Student: This site on an archaeal HIT family protein mixes hydrophobic side chains with lysines, glutamates and exposed loop backbone. How can an antibody cover the greasy parts while satisfying the polar ones?

The target sequence is: MNEKECIFCKIAAKEIPANVVYEDSKVMAFLDIQPANKGHVLVIPKTHYTTLSEIPDTLLAEIAKVIKKVSKAVLKVTKNRAFNIVQSNGKTAGQIVMHAHFHIIPRFEDDGLSLGRLNRLPYKYEQGEDKKLMKEIRKAMME

The starting antibody Fv is: VH: QVQLVQSGAEVKKPGASVKVSCKAFGYTLTSYVIHWVRQAPGQGLEWVGWIFPFLDLTNYAQKFQGRVTMTRDTSISTAYMELSRLRSDDTAVYYCARNGEGVSGLGIWGQGTMVTVSS VL: DIQMTQSPSSVSASVGDRVTIACRASESIFSSVNWYQQRPGKAPQLLIYAASTLASGVPSRFSGSGSGTDFTLTINSLQPEDFATYYCQQAVSNSYTFGGGTKLEIK

This is the structural model for those sequences.
């Protein structure tokens, strides 16, 4: 879906109605229309970026501040303390709308969600594989 | 060039249903939300709801929940609003409308469809 | 739902006058307000969106202002064709709400 057909770009431009809870010149937060739980909010850059890595560092920092502010307000209203922040990059990771968006999902006892749990055994490193991988990642951080 | 053309006036009895059509010209129907707004004679504008034809998602004003159904047929670029269990106070002009490109307001309106409910 | 209260409900003015119409939201809607003009027997026409941006083709004598809860539509140098009813409308939620309208009568 190109930028012209992007649902979140249209929401940011207010061509598609949404229940907006926060807005400034660069960032918008609004209720998910198909929420996982009561108070499920999406936070987006108004400018179209597909994934986290495409978002300019300054804007990403602003988004992080908005996520913190909005999550506090949401939890105050929903009267709970537990929540998830979820951001998926790429279709393999479950990204459906190709405009970067951050979920704020309030959590309740027995809500039926399995976010953050493995339904399989953890990956098992061969002897020394983890140390080698650590060094390779540290090297890539310098590039 | 972009326009919305609605079906003609209807006269109905209380208890019946009415289905108003809104045909889109000059753009792809699925690209925009279609709103429905009504206006009783001598009265103000009242928002009925919207449909997003791309996802077949709808949202209705609470007053109409359970009595209104909005649908679309993308093959003929047409949106519909059906209102059931009609009463005399449903007598109104029914408009379809959409946003302009990059515009937050309803910039494009159909000509309106008069629905008269009388015994 | 968010209530939109317009005032006055009607106003009489002469050609050349400056007219201001107020719209108050029951809660903050940021700048998510639109204004419409409806001439008798016609569909509404968008005048202003996002509180202050003129829609295409709207004469510069129209202007909008406000943020939060209080918004105004101003018509400078009123013309005979401005005889109409004016509506504000909130777009901060996915369920739109119109104000009750202000009928502008030209003396």

Tutor: We can compare variants with the best design so far, which we call the template. All structures and binding effects here are computed, not measured. Numbering runs sequentially along each chain.

Student: Could heavy-chain S31G cost the binder some of its grip?

Tutor: No, the predicted grip stays about the same. Ser31 in CDR-H1 hydrogen-bonds to target Lys10 through its backbone, and glycine does likewise, so the hydroxyl seems dispensable. The template is unchanged.

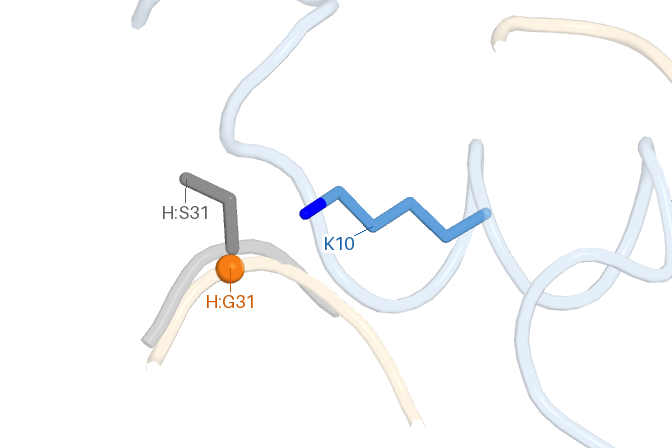
Heavy-chain S31G beside target Lys10, with the old side chain in gray, the new in orange and target residues in blue. The close-ups each come from a single predicted structure, whose polar contacts are dashed; the discussion ignores those that don't recur across predictions.

Student: Is light-chain S93I bad news for binding?

Tutor: Yes, predicted binding suffers. Ser93 in CDR-L3 only brushes target Pro17, Ala18 and Asn19, while the isoleucine variant has no reliable pose. A branched hydrophobe may fit poorly so near that loop. Serine stays.

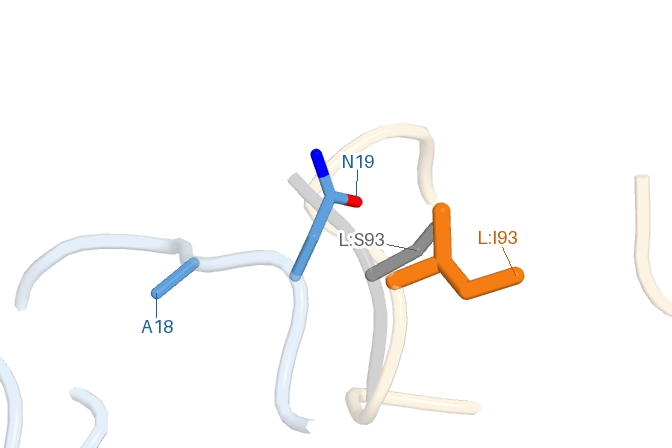
Light-chain S93I near target Ala18 and Asn19.

Student: Is light-chain F30I favourable or unfavourable?

Tutor: Neither; it looks neutral in the prediction. Phe30 in CDR-L1 grazes target Val20 through Glu23, whereas isoleucine makes no lasting contact. Heavy-chain His35 also loses its packing against target Pro17. These contacts appear to matter little here, and the template keeps Phe30.

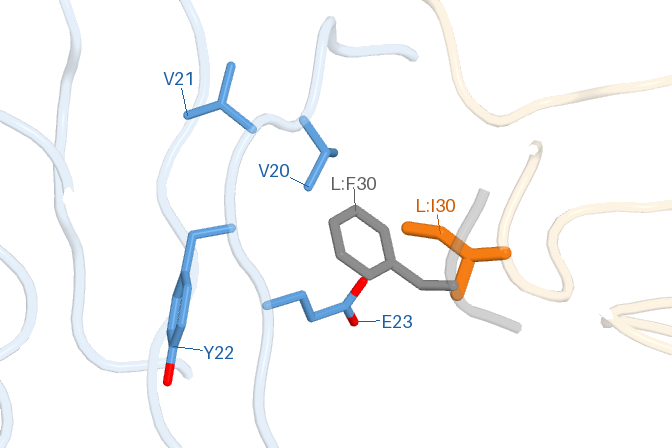
Light-chain F30I with target Val20, Val21, Tyr22 and Glu23.

Student: Could heavy-chain W50F loosen the grip?

Tutor: No, the modelled grip is much as before. Either ring at this CDR-H2 position rests against target Pro17, suggesting that the smaller aromatic suffices. Light-chain Phe30 gains packing with target Glu23, and light-chain Ala91 a backbone hydrogen bond to target Lys14, without a net advantage. Trp50 stays.

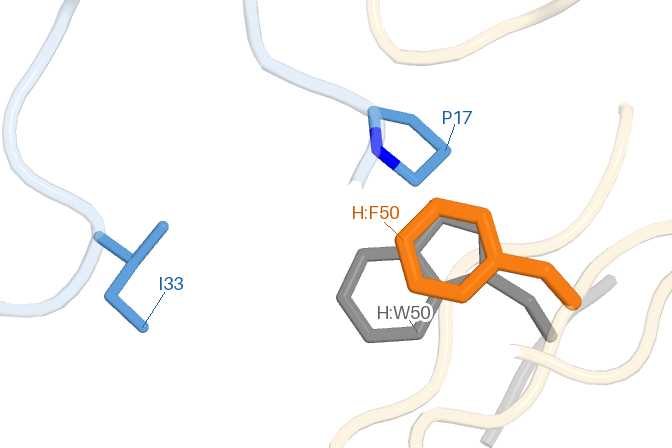
Heavy-chain W50F with target Pro17 and Ile33.

Student: Is heavy-chain G102E with light-chain N94S bad news?

Tutor: Yes, binding is expected to suffer. Gly102 in CDR-H3 hydrogen-bonds through its backbone to target Glu15. Asn94 in CDR-L3 lies against target Pro17, Ala18 and Asn19, hydrogen-bonding to the latter two. The variant has no dependable pose. Repulsion between the new glutamate and Glu15 is plausible, but the two effects can't be separated. Neither mutation is kept.

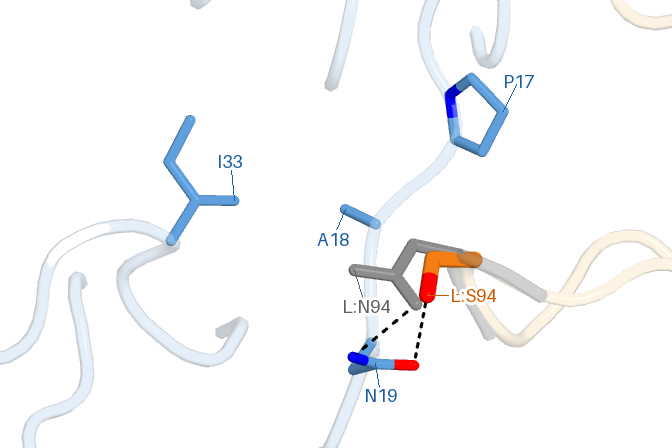
Light-chain N94S with target Pro17, Ala18, Asn19 and Ile33.

Student: Tell me whether heavy-chain W50L plus heavy-chain G100S is favourable or unfavourable.

Tutor: Unfavourable, by prediction, so both are set aside. Trp50 covers target Pro17, and Gly100 in CDR-H3 just reaches target Glu15; the variant's placement is uncertain. Proline often stacks well on aromatic faces, which tryptophan and phenylalanine offer and leucine lacks, though the serine could also be responsible.

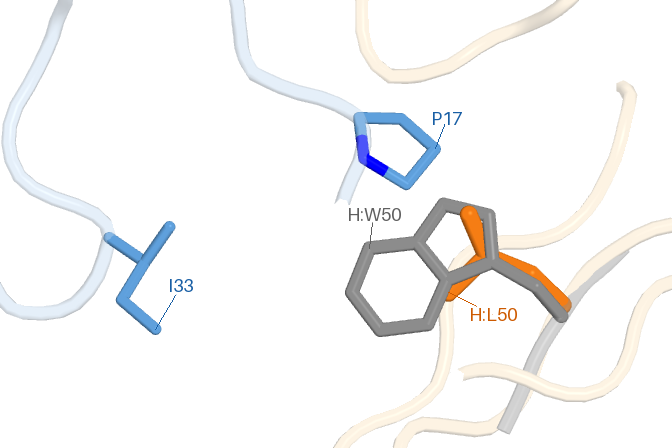
Heavy-chain W50L with target Pro17 and Ile33.

Student: Could heavy-chain S104A with light-chain N94A cost some grip?

Tutor: No, the predicted grip tightens, and this variant becomes the template. Ala104 in CDR-H3 packs against target Lys14 as serine does. Ala94 gives up asparagine's packing and side-chain hydrogen bond with target Asn19, but still touches Pro17 and Ala18 and keeps its backbone bonds to Ala18 and Asn19.

Nearby, light-chain Ser93 gains a hydrogen bond to target Asn19, while light-chain Val92 and Phe30 settle against target Val20 and Glu23 respectively. Heavy-chain His35 and Phe54 lose their respective packing with target Pro17 and Ile7. CDR-L3 may be seated better, but neither alanine can take the credit alone.

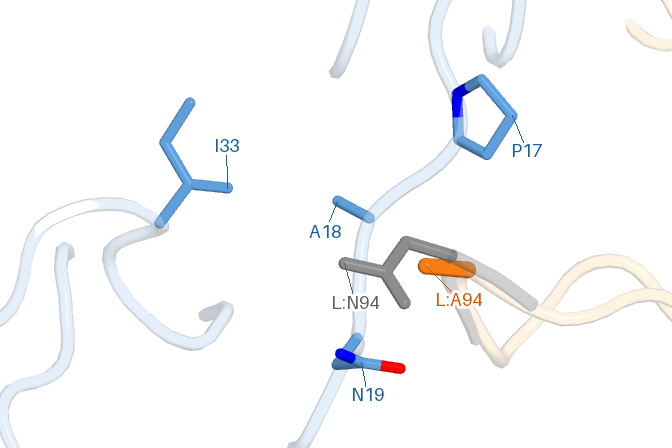
Light-chain N94A with target Pro17, Ala18, Asn19 and Ile33.

Student: Frankly, is heavy-chain F54K bad news?

Tutor: No, good news: computed binding rises, and Lys54 joins the template. Phe54 in CDR-H2 now only skims target Ile7, and lysine just reaches target Glu5. Trading an underused hydrophobe for a positive charge near a glutamate may help, but no salt bridge appears, and such faint contacts don't settle the reason.

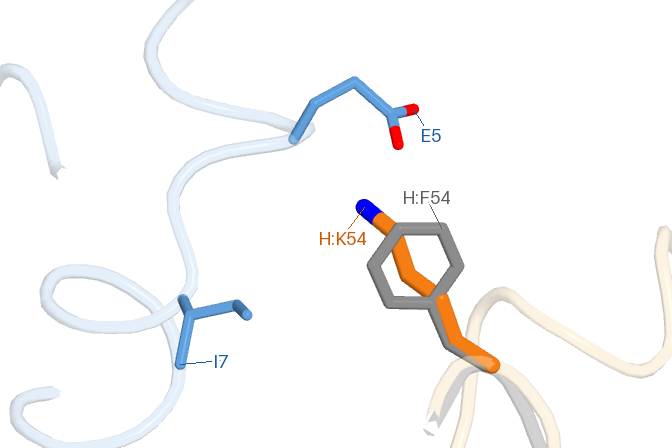
Heavy-chain F54K near target Glu5 and Ile7.

Student: Is heavy-chain G102K with light-chain Y96F favourable or unfavourable?

Tutor: Neither; the pair is predicted to be about neutral and isn't adopted. Lys102 keeps the backbone bond to target Glu15, and Phe96 in CDR-L3 meets target Pro17 as tyrosine does. Unless opposing effects cancel, position 102 has room for a side chain and position 96 can spare its hydroxyl.

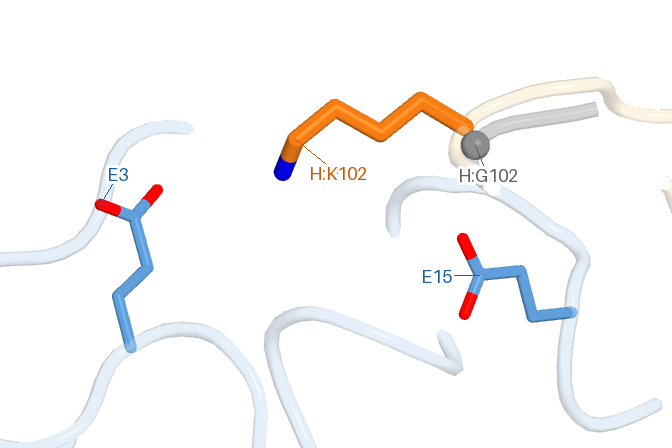
Heavy-chain G102K near target Glu3 and Glu15.

Student: Could heavy-chain V33K weaken the hold?

Tutor: Yes, the predicted hold loosens greatly. Val33 in CDR-H1 sits against target Ile16 and Pro17, and with lysine no convincing pose emerges. A long, charged side chain probably can't be accommodated against that hydrophobic pair. Valine stays.

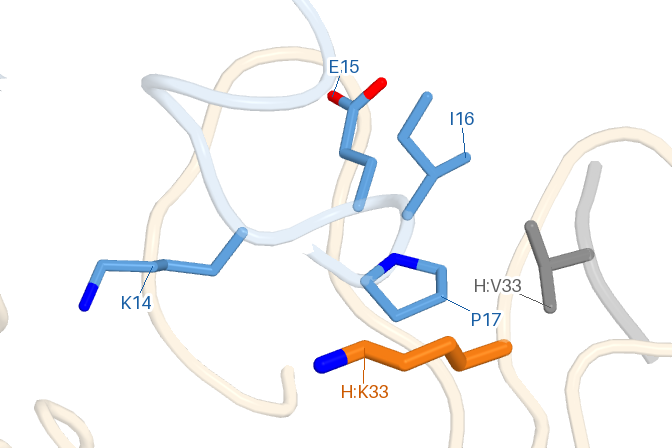
Heavy-chain V33K with target Lys14, Glu15, Ile16 and Pro17.

Student: Is light-chain Y96G bad news for binding?

Tutor: Yes, modelled binding suffers badly, so Tyr96 remains. Glycine removes the ring lying against target Pro17 and leaves no trustworthy pose. Since phenylalanine preserves that contact, the ring is probably what counts, though glycine may also make the loop floppier.

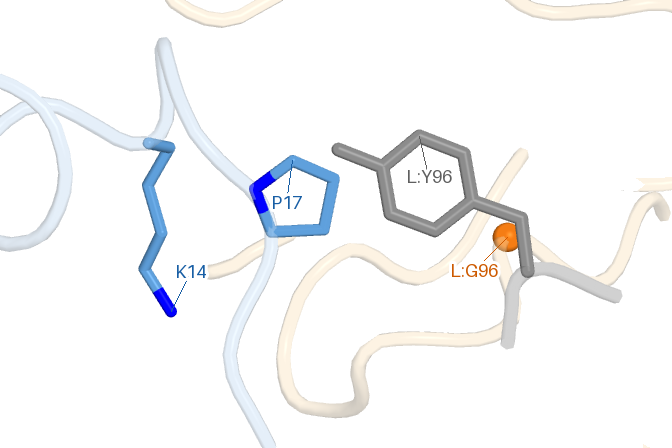
Light-chain Y96G with target Lys14 and Pro17.

Student: Would you call heavy-chain F52N with light-chain A94L favourable or unfavourable?

Tutor: Strongly unfavourable in the prediction. In the template, Phe52 in CDR-H2 contacts target Ile16, and Ala94 lies close along target Pro17 to Asn19. The variant can't be placed reliably. Asparagine may forfeit hydrophobic cover, leucine may crowd the backbone bonds, or both. Neither is kept.

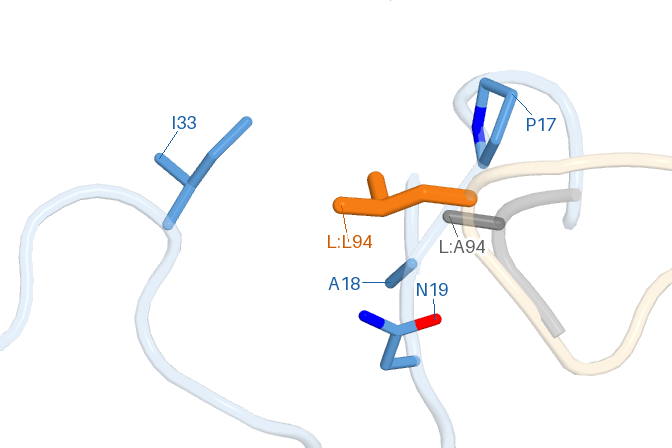
Light-chain A94L with target Pro17, Ala18, Asn19 and Ile33.

Student: Could light-chain V92L cost some grip?

Tutor: Yes, the computed grip loosens. Val92 in CDR-L3 both touches target Val20 and forms a backbone-to-backbone hydrogen bond with it. Leucine keeps the packing but loses the bond, and light-chain Phe30 comes away from target Val21. Leucine's shape may shift the backbone. The template retains valine.

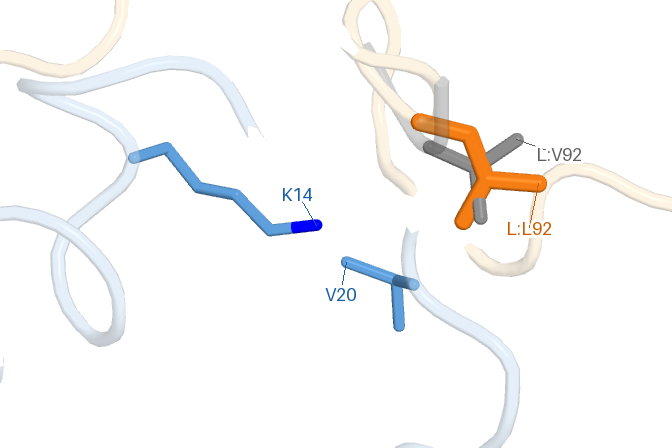
Light-chain V92L with target Lys14 and Val20.

Student: And is light-chain V92R bad news?

Tutor: No, the prediction is roughly neutral, and valine stays. Arginine keeps the packing and backbone pairing with target Val20, adding a side-chain hydrogen bond to that residue's backbone. Light-chain Phe30 again loses target Val21, so leucine's penalty more likely reflects the missing backbone bond than that contact or sheer size.

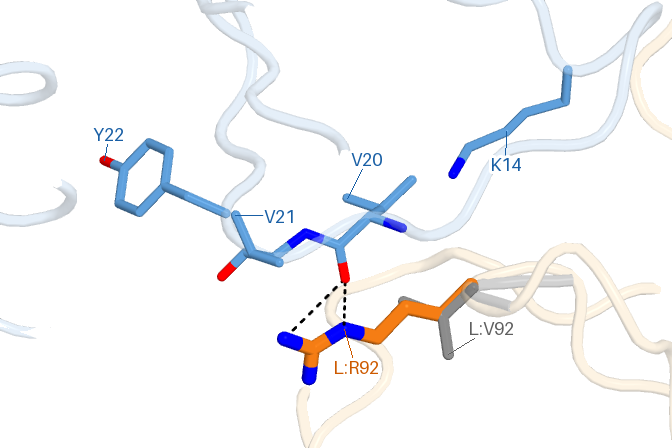
Light-chain V92R with target Lys14, Val20, Val21 and Tyr22.

Student: Is light-chain A91D favourable or unfavourable?

Tutor: Favourable, by a large predicted margin, and it enters the template. Ala91 in CDR-L3 has a backbone hydrogen bond to target Lys14. Aspartate keeps it, packs against the lysine and forms a salt bridge with it. Heavy-chain Tyr32 also gains packing against target Glu15. Giving an already surrounded lysine an opposite charge probably explains the gain.

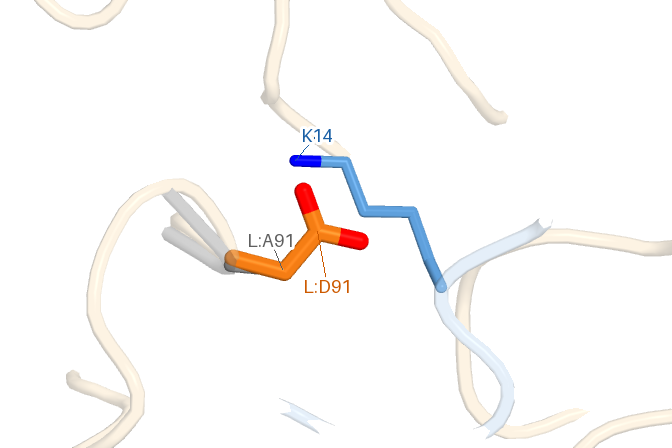
Light-chain A91D beside target Lys14.

Student: Which design ranks highest overall?

Tutor: The one carrying heavy-chain F54K and S104A with light-chain A91D and N94A. It is predicted to bind far better than the start, and its interface is modelled with confidence.

Its sequence is: VH: QVQLVQSGAEVKKPGASVKVSCKAFGYTLTSYVIHWVRQAPGQGLEWVGWIFPKLDLTNYAQKFQGRVTMTRDTSISTAYMELSRLRSDDTAVYYCARNGEGVAGLGIWGQGTMVTVSS VL: DIQMTQSPSSVSASVGDRVTIACRASESIFSSVNWYQQRPGKAPQLLIYAASTLASGVPSRFSGSGSGTDFTLTINSLQPEDFATYYCQQDVSASYTFGGGTKLEIK

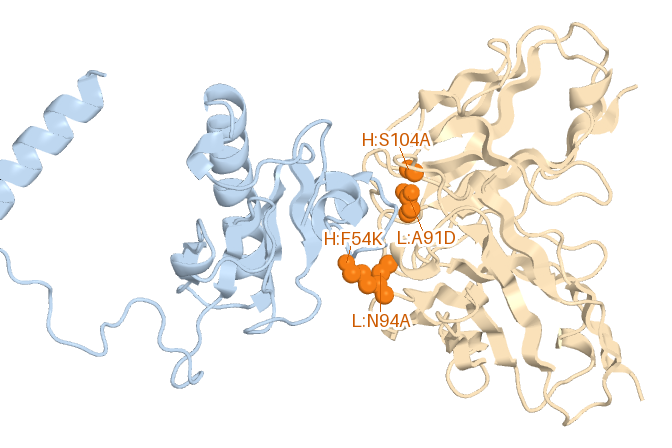
The whole final complex, with the target pale blue, the binder pale orange and side chains that differ from the start as orange spheres.

Student: So what does this target want from a binder?

Tutor: The predictions favour an aspartate at light-chain 91 to pair with target Lys14, and hydrophobic cover over target Ile16 and Pro17. That cover comes from heavy-chain Val33 and Phe52, plus aromatic rings at heavy-chain 50 and light-chain 96.

They also favour a CDR-L3 that hydrogen-bonds along target Ala18 to Val20. That means valine or arginine at light-chain 92, serine at 93 and probably alanine at 94, whose benefit appears only alongside heavy-chain Ala104. At the rim, lysine is preferred to phenylalanine at heavy-chain 54.

They argue against lysine at heavy-chain 33, removing the ring at light-chain 96, isoleucine at light-chain 93 and disturbing the backbone pairing at light-chain 92. Paired mutations cast less certain doubt on heavy-chain Leu50, Asn52, Ser100 and Glu102, and on serine or leucine at light-chain 94.